Refining a nanobody against a MarR family regulator

The starting design is a 112-residue nanobody that sits across the helices, strands and a proline-rich loop of a MarR family transcriptional regulator. All structures and binding effects here are predicted by computer, not measured.

Target: MNNIDPVELTKGLPGIPCPIAKTLDVISTKWTFLIIRDLLIEGTLRFSDLQKSMDGISPKTLSLRLKELESQGIITRKVYPEVPPRVEYTLTDKGKQLEGIFIELKRFGLSL

Starting nanobody: EVQLVESGGGLVQAGGSLRLSCVASGIDIEDFILAWYRQPPGNERDWVATIVDDVIAYADSVKGRFTVSRDNAKNTLYLQMNSLEPEDTATYYCWDEDIDIWGQGTLVTVSS

Modelled complex:
Amino acid sequence: MNNIDPVELTKGLPGIPCPIAKTLDVISTKWTFLIIRDLLIEGTLRFSDLQKSMDGISPKTLSLRLKELESQGIITRKVYPEVPPRVEYTLTDKGKQLEGIFIELKRFGLSL
Amino acid sequence: EVQLVESGGGLVQAGGSLRLSCVASGIDIEDFILAWYRQPPGNERDWVATIVDDVIAYADSVKGRFTVSRDNAKNTLYLQMNSLEPEDTATYYCWDEDIDIWGQGTLVTVSS
């Protein structure tokens, strides 16, 4: 799909921020990228699973990033009222749309 | 550094009440799966209660007598224990399930 004029890639609509900039607001940090990547691969994860895969992240930082992604509609946090309760994270349909973007980011990164 | 510190244990007669506190630092407790466990003398740790979001679950042995609550402004988890029985004698621990961190425990002794 190479039919897009380069100027149009950067051009926003009047009164609306640049669409590329909005995407970067979602995926702009290393931790946010890794959370989305892990959920794309695994489907469903717990907090402890994410923390173990992200060496060096503090629980407070991980919690903040997860709250941000949830507020943006990218992930869902589900509490299962079992005894005792269980909490899981998964991508929404909107979040799954990022897969193609991640593939192209990987392709470019490999060229560096 | 994440820490959980329990307090409020002591000696109480059967039928009495106690309120345990668990003060957290390094995290905002409202964002995490928190639990109370207890270890009777010479026995294994037994689950007592778990709270996450608006979901609270209790072990059958304490249901109706114990109440879990949080005060997010004080970053404190509470266990209100009513109608205490000698079988409730144990060291009570606060646990964050997401990050697998335990407090030091607070001893509750219920005399007949």

Numbering runs sequentially along each chain, without an antibody scheme. The nanobody's CDR1 loop meets the target's helices around Phe47, Ser63 and Lys67. CDR2 lies over the strands and loop, from Arg77 to Val87, while CDR3 reaches Arg46, Phe47 and Pro59. Mutations are always in the nanobody, and the residues they touch belong to the target. Each mutant is made from, and compared with, the best design so far.

The first mutant changes threonine 50 to tryptophan and alanine 57 to valine. Thr50 rests on Pro85, and Ala57 grazes Glu82 and Pro85. The predicted effect on binding is unfavorable. Trp50 adds Pro81, but Val57 finds no steady partner, and other nanobody residues lose Pro84, Val87 and Val79. The added bulk may shift CDR2 on the target. The starting design stays.

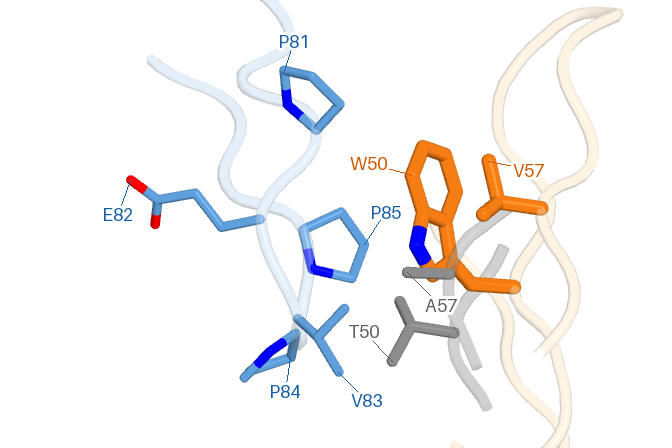
Threonine 50 to tryptophan and alanine 57 to valine beside target Pro81 to Pro85, with old side chains gray, new ones orange and the target blue. Here and below, any dashes link polar atoms that lie close in one sampled model; a bond that most other predictions lack is treated as absent in the text.

Next come aspartate 31 to tryptophan and alanine 57 to glutamine. Asp31 hydrogen-bonds to Ser63 and forms a salt bridge with Lys67, while Ala57 only brushes the loop. The predicted outcome is an improvement. Trp31 lies against Ser63, Leu66, Lys67, Arg77 and Tyr89, with a hydrogen bond to Tyr89 and a backbone hydrogen bond with Arg77. The nanobody's Asp28 takes over the salt bridge. Gln57 bonds to the Pro81 backbone and touches Val83 and Pro85. Both larger side chains probably fill unused space, and both are carried forward.

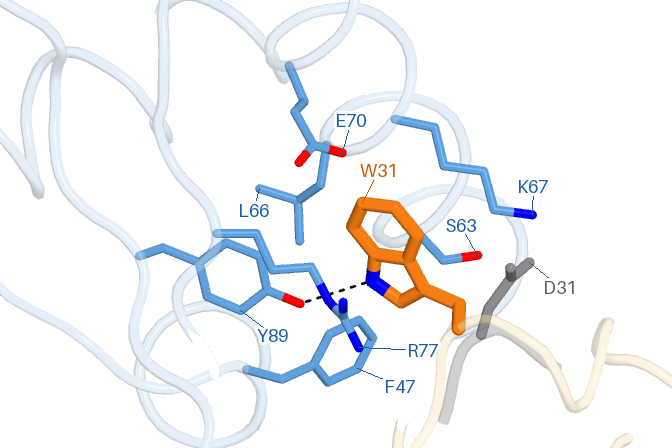
Aspartate 31 to tryptophan among target Ser63, Leu66, Lys67, Arg77 and Tyr89.

Glycine 26 to tyrosine is paired with phenylalanine 32 to asparagine. Gly26 skims Lys60, and Phe32 leans on Phe47 and Ser63. Predicted binding strength shrinks sharply. No reliable complex emerges, so new contacts cannot be read, but a small polar amide is plausibly a poor substitute for a ring against Phe47.

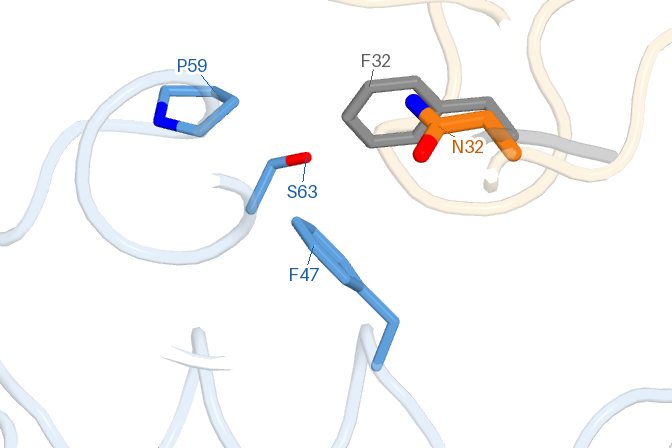
Phenylalanine 32 to asparagine near target Phe47, Pro59 and Ser63.

Another mutant combines threonine 50 to valine with aspartate 53 to isoleucine. Thr50 touches Pro85, while Asp53 pairs with Arg77 and contacts Val79. The computed effect is strongly unfavorable, and the nanobody's placement becomes uncertain. Isoleucine cannot balance the arginine's charge, which may contribute.

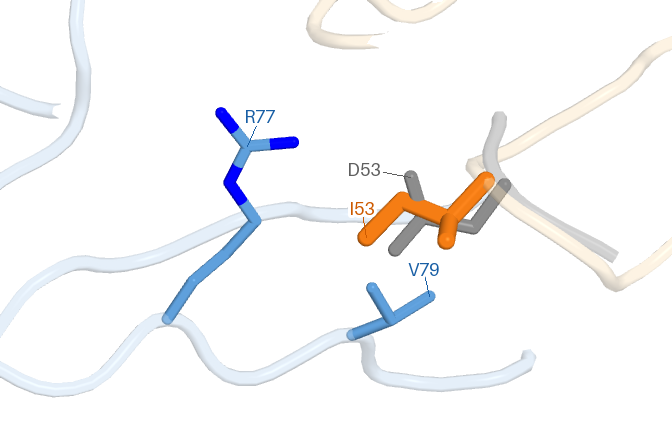
Aspartate 53 to isoleucine near target Arg77 and Val79.

Valine 55 to methionine comes with aspartate 98 to tryptophan. Val55 sits against Val79, Pro81 and Pro85, and Asp98 against Phe47. The modelled outcome is a large loss, with no dependable fit. Both replacements are bigger, so crowding is possible at either site.

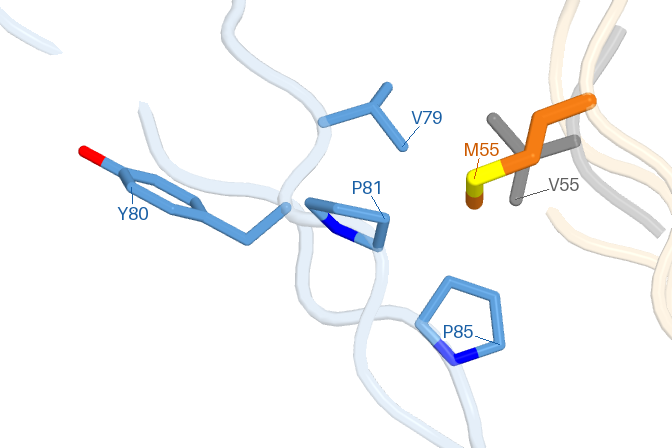
Valine 55 to methionine near target Val79, Pro81 and Pro85.

Phenylalanine 32 to methionine and aspartate 53 to glycine alter the partners of Phe47 and Arg77, respectively. Expected binding strength falls steeply, and the model settles on no clear arrangement. Methionine is hydrophobic but lacks a flat ring, and glycine offers no charge. Either could matter.

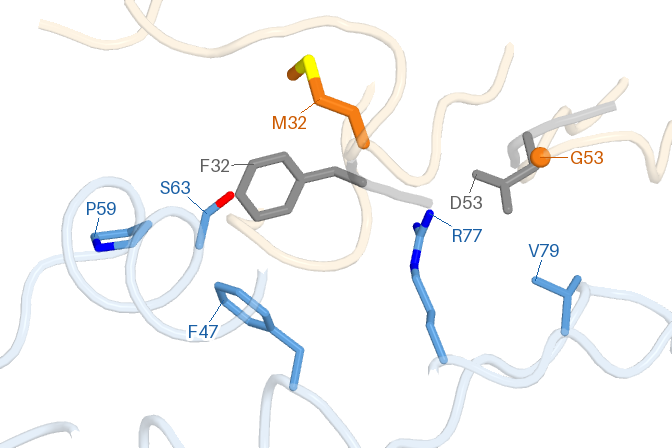
Phenylalanine 32 to methionine and aspartate 53 to glycine, with target Phe47, Ser63, Arg77 and Val79.

Tryptophan 31 to aspartate is tried with glutamine 57 to leucine. Trp31 spans the patch from Ser63 to Tyr89, and Gln57 bonds to the Pro81 backbone. The predicted effect is strongly unfavorable. Asp31 holds only Lys67, displacing the nanobody's Asp28 as its salt-bridge partner. Leu57 touches Pro81 and Pro85 without a hydrogen bond. Broad packing and hydrogen bonds together seem worth more than these simpler contacts.

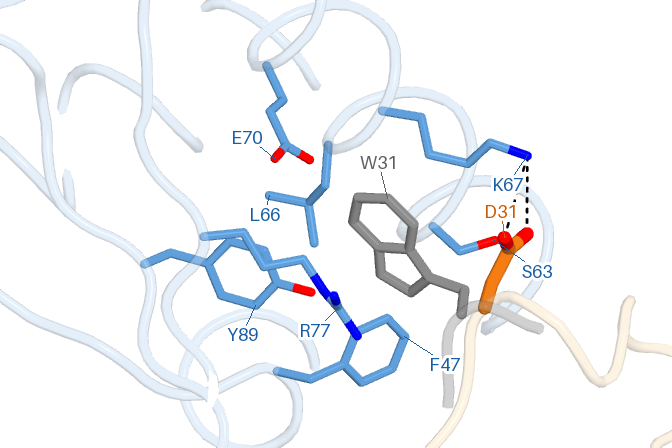
Tryptophan 31 to aspartate among target Ser63, Leu66, Lys67, Arg77 and Tyr89.

Phenylalanine 32 to valine and aspartate 98 to lysine both change residues that lie against Phe47. The computed outcome is a large loss, leaving no trustworthy structure. Valine may be too short to replace the ring, and the effect of the charge reversal cannot be separated from it.

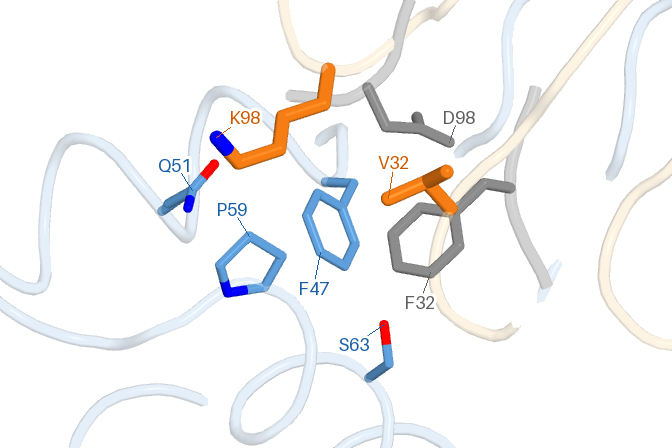
Aspartate 98 to lysine and phenylalanine 32 to valine around target Phe47, Gln51, Pro59 and Ser63.

Valine 52 to isoleucine accompanies glutamate 97 to tryptophan. Val52 nestles among Val79, Pro85 and Val87, and Glu97 forms a salt bridge with Arg46. Predicted binding weakens greatly, and the complex is poorly defined. Extra bulk at either position might be responsible.

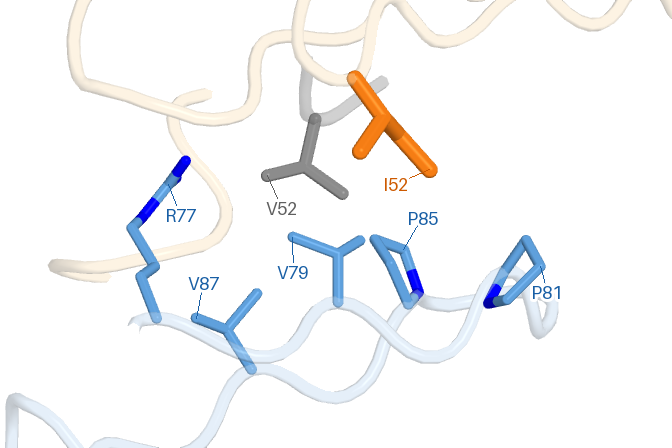
Valine 52 to isoleucine near target Val79, Pro85 and Val87.

Within CDR3, aspartate 98 to asparagine joins isoleucine 99 to leucine. Both old residues touch Phe47, and Ile99 also touches Pro59. The modelled effect is strongly unfavorable, with no convincing placement. The known contacts do not explain why such conservative mutations cost so much.

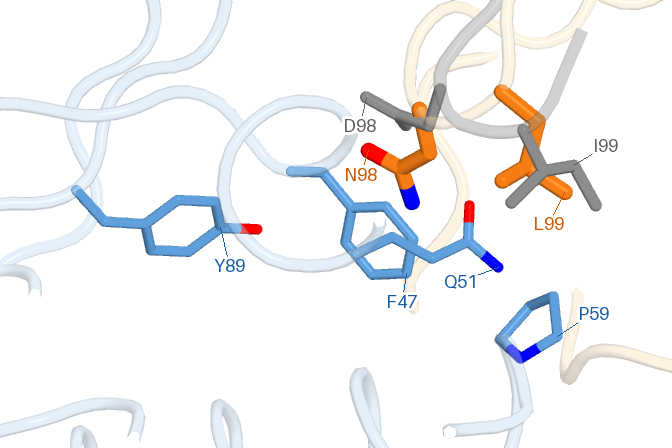
Isoleucine 99 to leucine and aspartate 98 to asparagine near target Phe47, Gln51 and Pro59.

Isoleucine 33 to tryptophan is combined with glutamate 97 to valine. Ile33 rests on Val87, and Glu97 pairs with Arg46. The expected outcome is a large loss, again without a reliable complex. Tryptophan may be too large for the space beside Val87, though valine could also contribute.

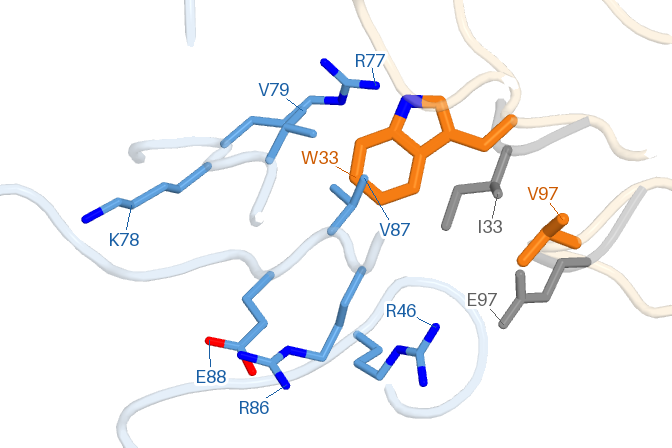
Isoleucine 33 to tryptophan and glutamate 97 to valine, laid onto the earlier design's pose, near target Arg46 and Val87.

Phenylalanine 32 to valine returns, now with aspartate 53 to proline, again changing the partners of Phe47 and Arg77. Computed binding strength drops steeply, and no clear fit appears. Besides the missing ring and charge, proline may constrain the CDR2 backbone. The Trp31 and Gln57 design remains the best so far.

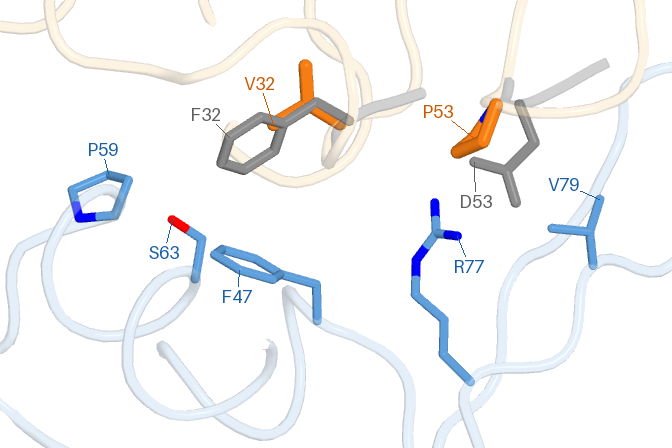
Phenylalanine 32 to valine and aspartate 53 to proline, laid onto the earlier design's pose, near target Phe47 and Arg77.

The next mutations are tryptophan 31 to tyrosine and glutamine 57 to lysine. Trp31 covers the patch around Lys67 and Tyr89, while Gln57 holds the Pro81 backbone. The predicted effect is favorable. Tyr31 keeps the hydrogen bonds with Arg77 and Tyr89 and trades Leu66 for Phe47. Lys57 keeps the backbone bond and adds packing against Pro81 and Glu82. A better-fitting ring or a positive charge near Glu82 could explain the gain. Both are carried forward.

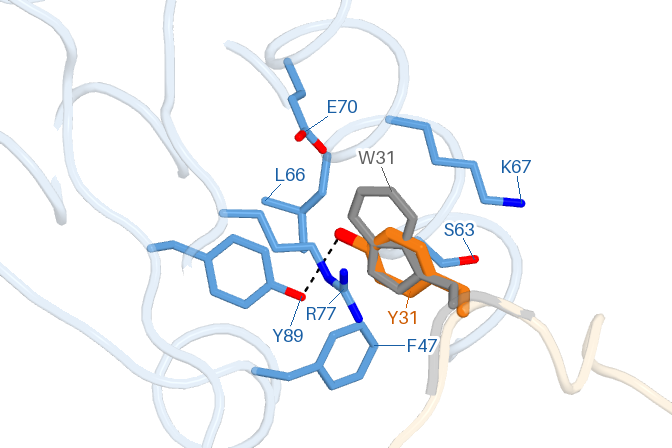
Tryptophan 31 to tyrosine among target Phe47, Ser63, Lys67, Arg77 and Tyr89.

Tyrosine 31 to phenylalanine is paired with aspartate 98 to lysine. Tyr31 hydrogen-bonds with Arg77 and Tyr89, and Asp98 touches Phe47. The modelled outcome is a large loss, with the placement unresolved. The missing hydroxyl may matter, but Lys98 also appeared in an earlier poor mutant.

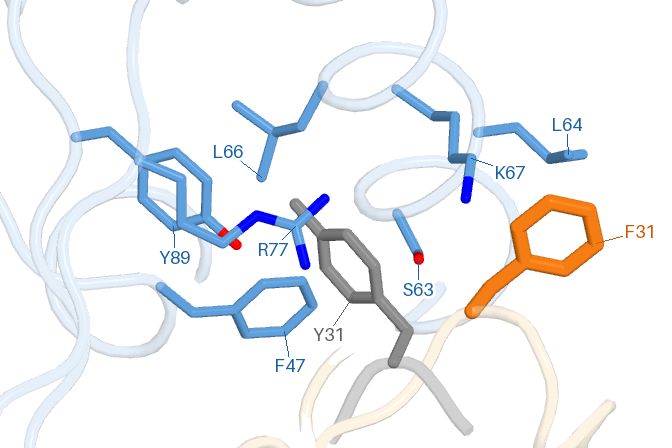
Tyrosine 31 to phenylalanine among target Phe47, Ser63, Lys67, Arg77 and Tyr89.

Valine 55 to isoleucine comes with aspartate 98 to asparagine. Val55 contacts Val79, Pro81 and Pro85, and Asp98 contacts Phe47. Predicted binding strength shrinks greatly. Ile55 loses Pro85, while Asn98 still touches Phe47. So small a shift hardly explains the drop, although every mutant replacing Asp98 has fared badly, hinting that its charge or shape matters.

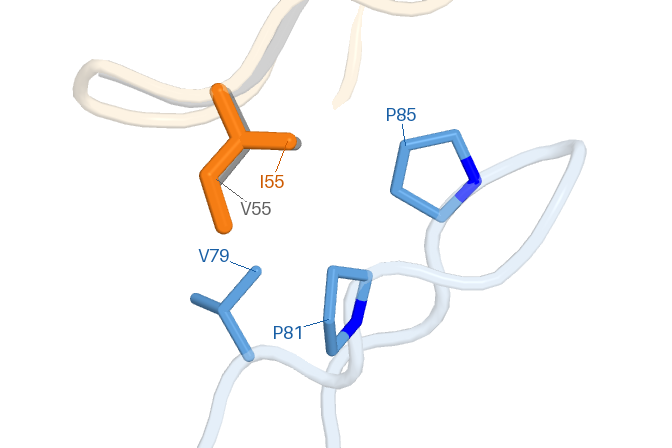
Valine 55 to isoleucine near target Val79, Pro81 and Pro85.

Lysine 57 to glutamine is combined with glutamate 97 to lysine. Lys57 lies along the loop, bonded to the Pro81 backbone, and Glu97 pairs with Arg46. The computed effect is favorable, and both mutations are kept. Gln57 now bonds to the backbones of Pro81 and Glu82. Lys97 touches Pro84 but puts a positive charge near Arg46, and other nanobody residues lose contacts with Pro59, Pro84 and Val87. The new loop contacts may outweigh these costs, but neither mutation can be credited alone.

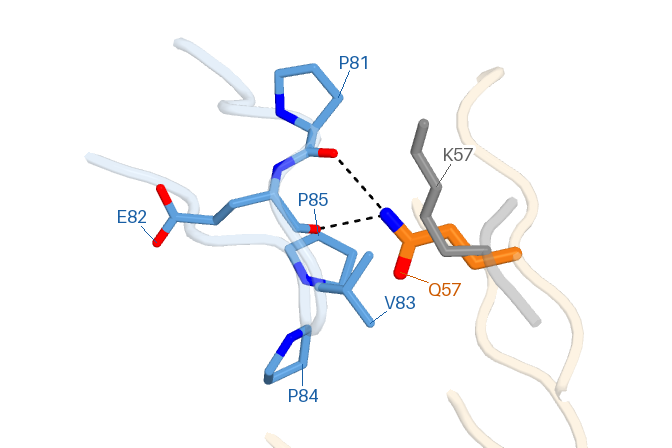
Lysine 57 to glutamine beside target Pro81 to Pro85.

This mutant is the best overall, predicted to bind far better than the start and with a confidently modelled interface. Its net mutations are aspartate 31 to tyrosine, alanine 57 to glutamine and glutamate 97 to lysine.

Final nanobody: EVQLVESGGGLVQAGGSLRLSCVASGIDIEYFILAWYRQPPGNERDWVATIVDDVIQYADSVKGRFTVSRDNAKNTLYLQMNSLEPEDTATYYCWDKDIDIWGQGTLVTVSS

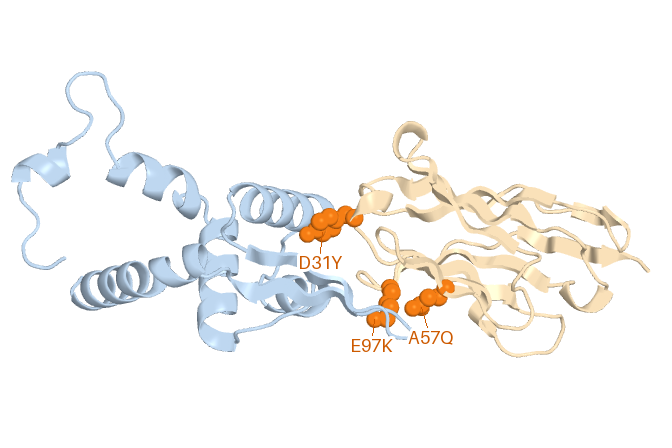
The final complex, with the target pale blue, the nanobody pale orange and side chains that differ from the start as orange spheres.

Against this target, the predictions favor an aromatic residue that can hydrogen-bond at nanobody position 31, filling the patch bordered by the target's Ser63, Lys67, Arg77 and Tyr89. At position 57 they favor a long polar side chain that reaches the backbone of the proline-rich loop. They also favor keeping the nanobody's Phe32 and Asp98 against target Phe47, Ile99 against Pro59, Asp53 against Arg77 and Asp28 against Lys67. The salt bridge to Arg46 appears dispensable. Mutants that enlarge the compact residues at 33, 50, 52 or 55, or replace Phe32, Asp53 or Asp98, all fare worse, so those changes are best avoided. Because mutations always came in pairs, these single-position preferences remain inferences.